# Minibinder variants against a Williamsia CARDB domain-containing protein

The target is a CARDB domain-containing protein from Williamsia.

Target sequence: MRRWSRSLTTVLATACAASALVAGVSSASAAPARPDLVVSLPELGPRNFPPQVPFVIRIVNRGTATATNIAVAVSGIPPTASDGFTIEAIRPGQTMTVHTRSLLGRFYIGQSTVTAREAERDANPANNTITGFRFLVG

Starting binder sequence: MKYKLKQAKDSKGNPMYYYETDDPSIPVEILPSGSTFSVLDKELTKEELAAIRDKDGNLLFPPLNQ

All structures and binding outcomes here are computed predictions, not measurements.

## T21K

The T21K mutant has about the same predicted affinity as the starting design, which remains the current lead. In the binder's second strand, threonine and lysine both hydrogen bond through the backbone to target R91, which may explain the tolerance. Added contacts, from binder P27 to target T95 and binder E29 to target H99, bring no clear benefit.

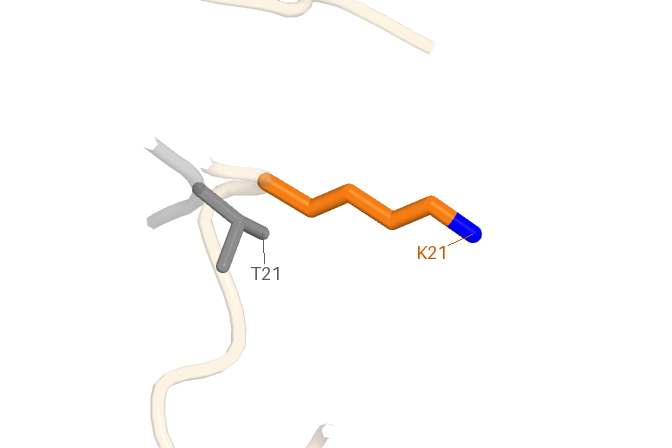
T21K, with the old side chain gray and the new one orange; target residues, blue in other close-ups, are too distant to appear. Throughout, dashed lines are the polar contacts of just the one model drawn; the discussion ignores those that don't recur across predictions.

## V28N

V28N is expected to be a weaker binder. V28, in the binder's third strand, pairs its backbone with target T95 and T97 and rests against target M96. With asparagine, the binder cannot be placed reliably, plausibly because this polar residue suits both strand geometry and a methionine neighbor less well.

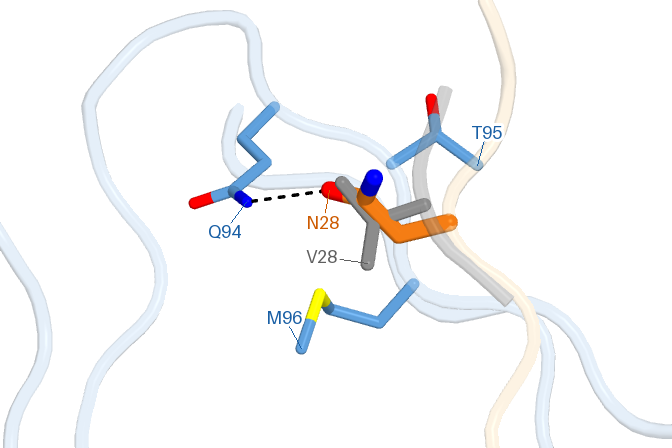
V28N beside target Q94, T95 and M96.

## P24D

P24D lowers predicted affinity. The binder's loop proline only grazes the target from R91 to T95, yet the mutant has no dependable binding mode. Such light contacts explain little; proline's rigidity may help shape the loop.

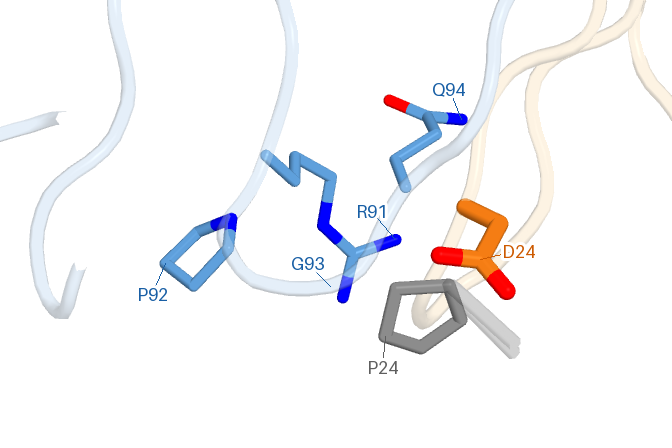
P24D overlaid on the lead's pose, with target R91, P92, G93 and Q94.

## V28D

Predicted affinity is lower for V28D. Valine's backbone pairing and its contact with target M96 give way to an uncertain complex. Aspartate is a poor strand former, and shielding its charge from water beside a methionine is probably costly.

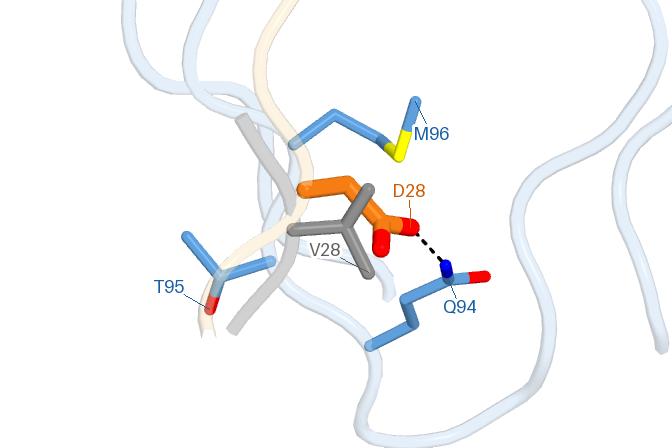
V28D with target Q94, T95 and M96.

## V28H

The V28H mutant is expected to bind more weakly. No convincing arrangement replaces valine's fit along target T95, M96 and T97. Histidine offers more surface, but its polar ring seems a poor substitute for a compact, branched hydrocarbon.

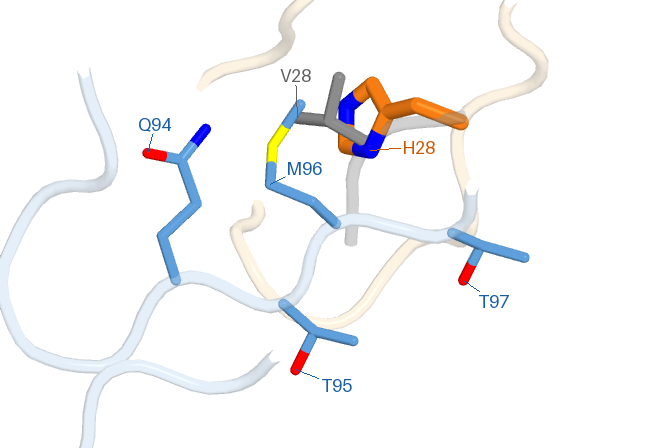
V28H alongside target Q94, T95, M96 and T97.

## N14T

N14T gives a lower predicted affinity. N14, in the binder's second strand, lies against target R101, whereas the mutant's placement is unresolved. Both side chains are small and polar, so the amide's shape or reach may matter, though the contacts do not settle this.

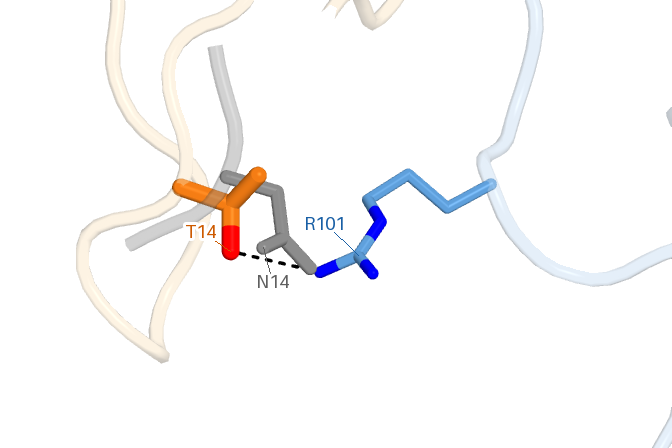
N14T near target R101.

## P24T

P24T is expected to be a weaker binder. Proline's glancing approach to target R91 and its neighbors is replaced by an unreliable model of the complex. Since neutral threonine and charged aspartate both lose ground, losing proline's backbone constraint is a likelier cause than charge.

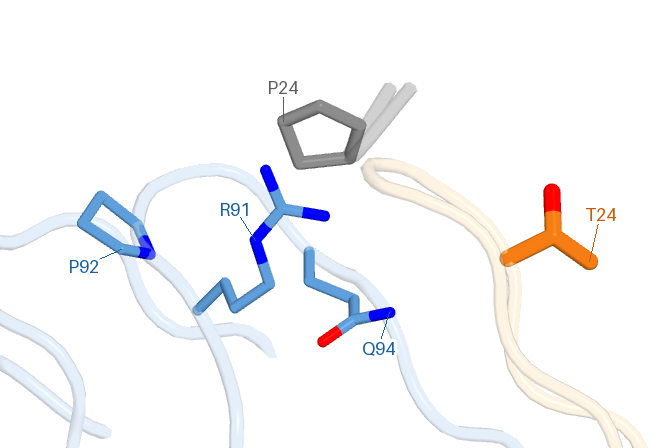
P24T superimposed on the lead's pose, with target R91, P92 and Q94.

## V28Q

With V28Q, predicted affinity falls. The model no longer settles on valine's strand pairing or its contact with target M96. Asparagine, aspartate, histidine and glutamine vary in size and charge, but all are polar and lack beta branching, suggesting that valine's hydrophobicity, strand preference or both are needed.

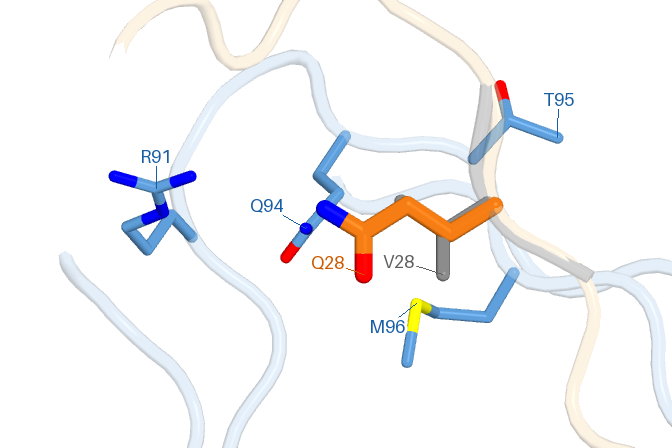
V28Q with target R91, Q94, T95 and M96.

## I30H

I30H is expected to weaken binding. In the binder's third strand, I30 forms backbone hydrogen bonds with target T97 and H99 and nestles among target I87, M96 and V98. The mutant has no trustworthy placement, probably because a polar ring fits this hydrophobic patch poorly.

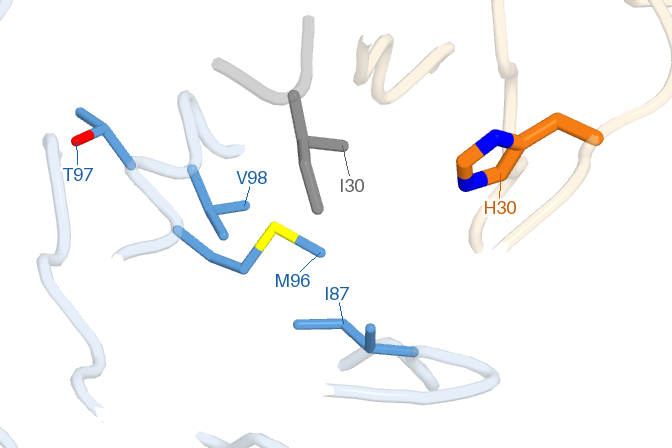
I30H overlaid on the lead's pose, with target I87, M96, T97 and V98.

## Y18M

Predicted affinity drops with Y18M. Y18 reaches from the binder's second strand to target M96, and methionine leaves the docking uncertain. A flexible chain may not reproduce the support that an aromatic ring gives to the interface or the binder's own fold.

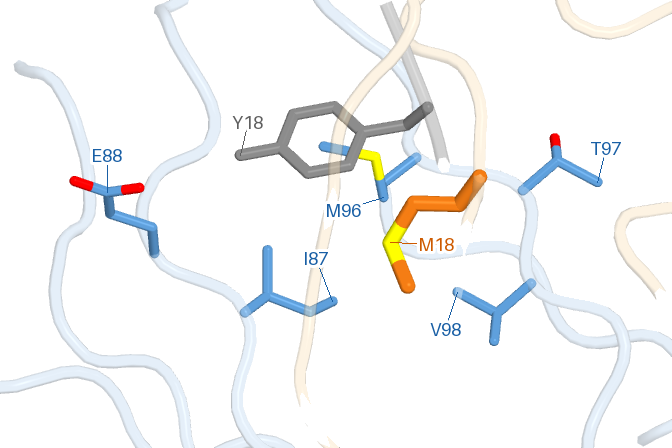
Y18M with target I87, E88, M96, T97 and V98.

## A8L

A8L is expected to be a much stronger binder and becomes the current lead. Alanine, in the binder's first strand, only brushes target T86, while leucine reaches target F85 and I87. Covering these hydrophobic side chains probably drives the gain. It comes even though binder Y18 loses contact with target M96 and binder E20 now sits near the like-charged target E88.

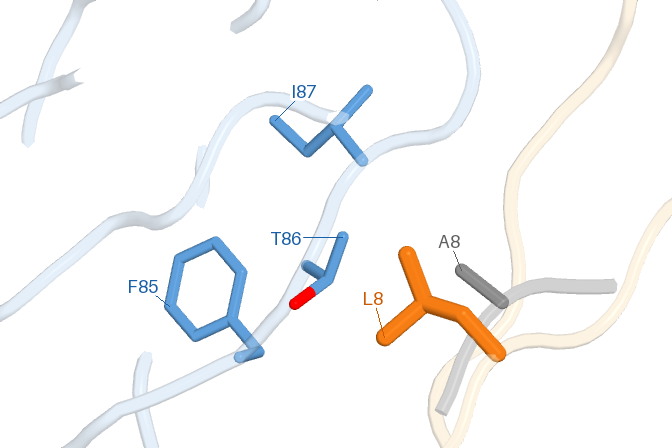
A8L beside target F85, T86 and I87.

## M16I

Added to the A8L lead, M16I lowers predicted affinity sharply. M16, in the binder's second strand, leans on target F85, but the isoleucine mutant cannot be positioned with confidence. Hydrophobicity alone appears insufficient here; methionine's longer, unbranched chain may be needed to fit against the ring.

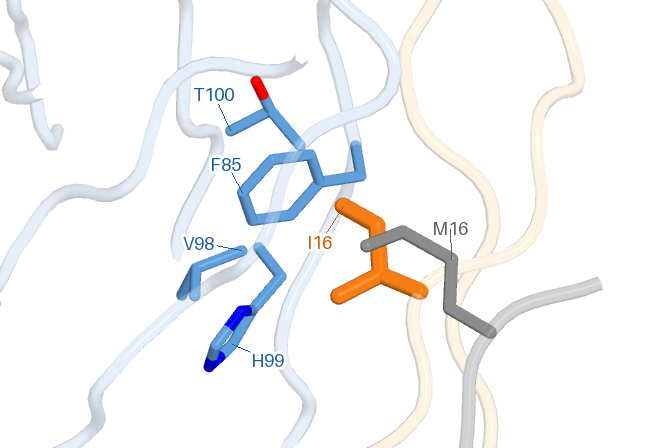
M16I laid onto the lead's pose, with target F85, V98, H99 and T100.

## I30T

The I30T mutant is expected to be a far weaker binder. Isoleucine's fit against target I87, M96 and V98 gives way to an ill-defined complex. Threonine keeps beta branching but is smaller and carries a hydroxyl. Together with I30H, this suggests that the position needs nonpolar bulk.

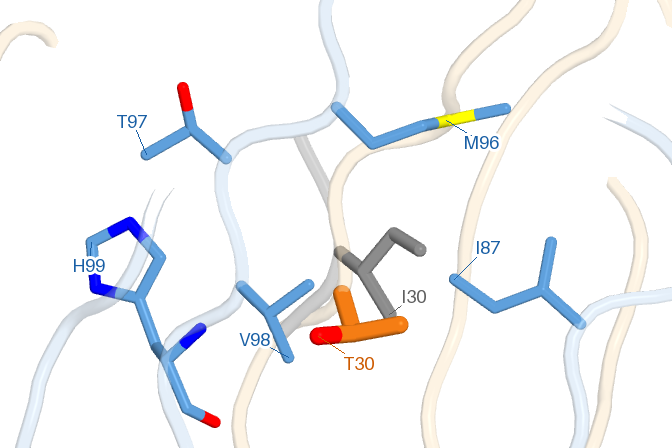
I30T overlaid on the lead's pose, with target I87 and M96 through H99.

## S33W

S33W has a much lower predicted affinity. The binder's loop serine hardly meets target R101, while tryptophan contacts target P50. Binder K6 also gains a salt bridge to target E88, and binder P32 a backbone hydrogen bond to target R101. These gains do not explain the loss, and they show that extra contacts need not improve a design.

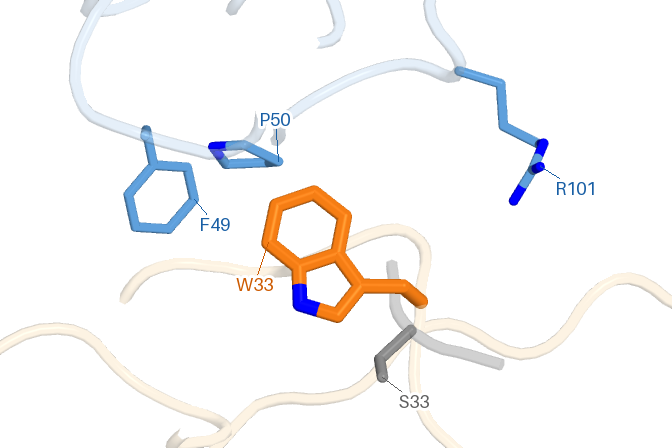
S33W with target F49, P50 and R101.

## L31D

Predicted affinity falls steeply with L31D. L31, in the binder's third strand, lies against target H99, and aspartate leaves no credible bound arrangement. It likely removes useful nonpolar contact and unsettles the strand next to binder I30.

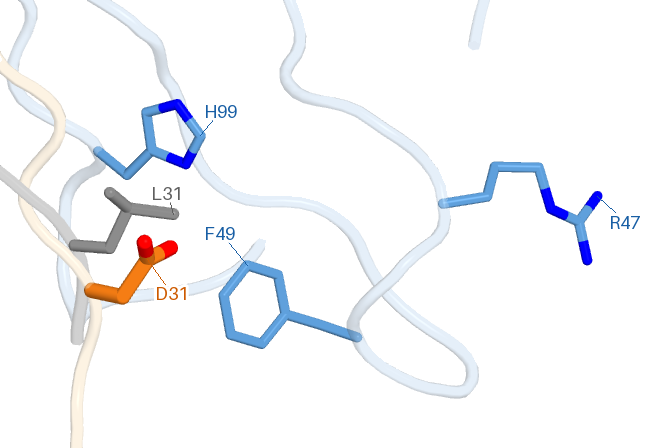
L31D near target R47, F49 and H99.

## G34D

G34D is expected to be a stronger binder, and the mutation joins A8L in the current lead. The binder's loop glycine has no consistent target contact, whereas aspartate forms a salt bridge with target R101. That pairing is the likely benefit: the acid meets an opposite charge here without displacing a hydrophobic strand residue.

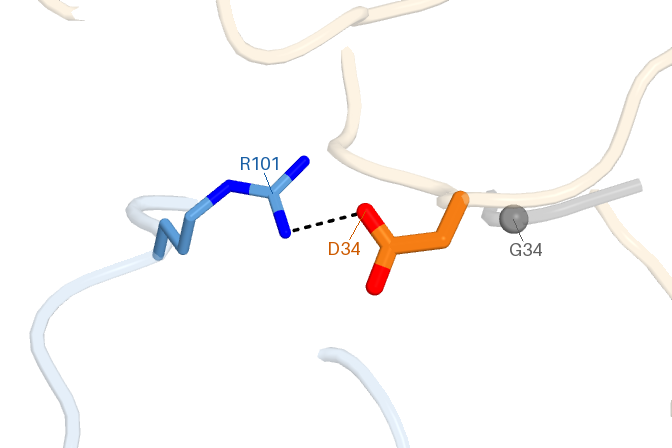
G34D beside target R101.

## D10T

D10T leaves predicted affinity essentially unchanged and is not carried forward. In the binder's first strand, aspartate's salt bridge to target R101 is traded for threonine's hydrogen bond to target D83 and contacts with D83 and F85. Binder K12 also touches target D83 and hydrogen bonds to the backbone of target T80 and S82, while binder L8 and S11 lose their packing against target I87 and G84, respectively. The gains and losses appear to cancel.

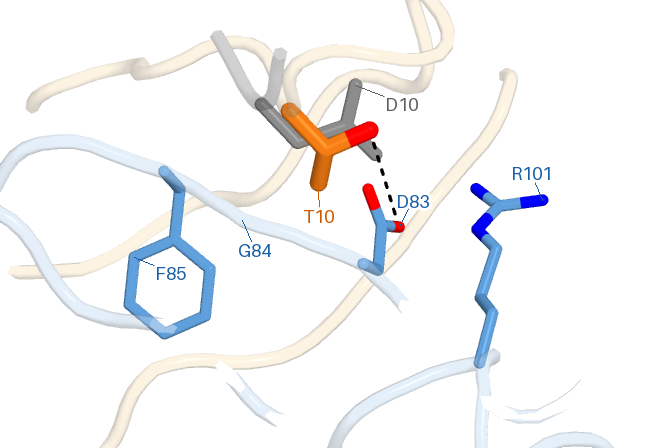
D10T with target D83, G84, F85 and R101.

## L31I

Predicted affinity is higher with L31I, which is added to the current lead. Binder L31 by now contacts target F49 as well as H99, and isoleucine keeps both partners, while binder V28 loses a contact with target Q94. The contacts do not account for the gain. Isoleucine's beta branching may steady the strand, which would also fit the loss seen with aspartate.

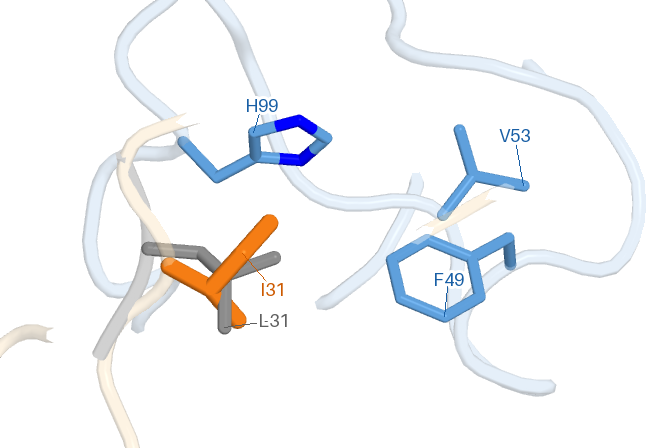
L31I with target F49, V53 and H99.

## L59R

The L59R mutant is expected to bind about as well as the current lead and is not kept. Leucine and arginine both merely skim target F49 from a binder loop, so the position probably contributes little.

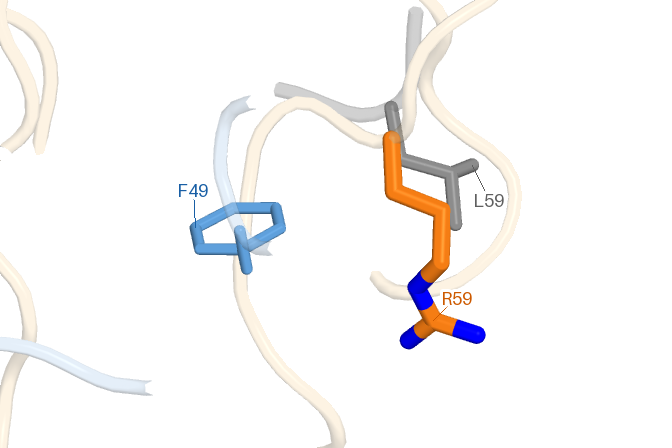
L59R near target F49.

## The design with A8L, G34D and L31I

The best design of the series carries A8L, G34D and L31I. Its interface is confidently modelled, and it is expected to be a much stronger binder than the starting design.

Final sequence: MKYKLKQLKDSKGNPMYYYETDDPSIPVEIIPSDSTFSVLDKELTKEELAAIRDKDGNLLFPPLNQ

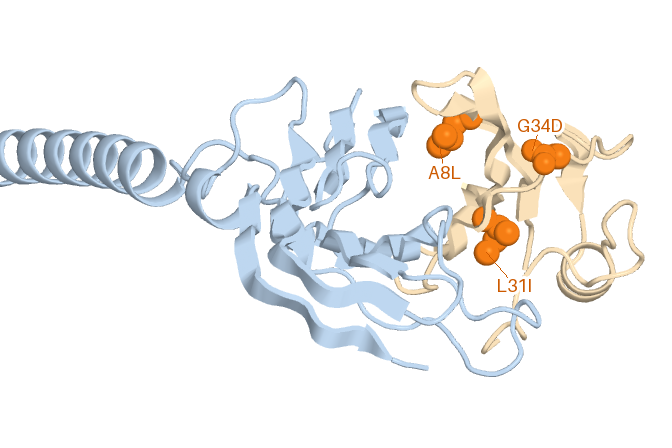
The whole final complex, with the target pale blue, the binder pale orange and the side chains changed by A8L, G34D and L31I as orange spheres.

## What this target wants from a binder

The predictions favor a binder strand whose backbone pairs with target T95, T97 and H99 and which carries nonpolar, beta-branched side chains. Binder V28 meets target M96, binder I30 covers target I87, M96 and V98, and binder I31 lies against target F49 and H99. Nearby, target F85 is best served, among the residues compared, by leucine at binder position 8 and methionine at 16.

Acidic side chains are favored where they reach target R101, as binder D34 and D10 do, although threonine can replace D10 with different contacts. Binder N14, Y18 and P24 are worth retaining, for less certain reasons; in the final model, P24 rests against target R91. Binder positions 21 and 59 accept the basic residues tried without benefit.

The predictions argue against polar or charged residues at binder positions 28, 30 and 31, isoleucine at 16, and tryptophan at 33.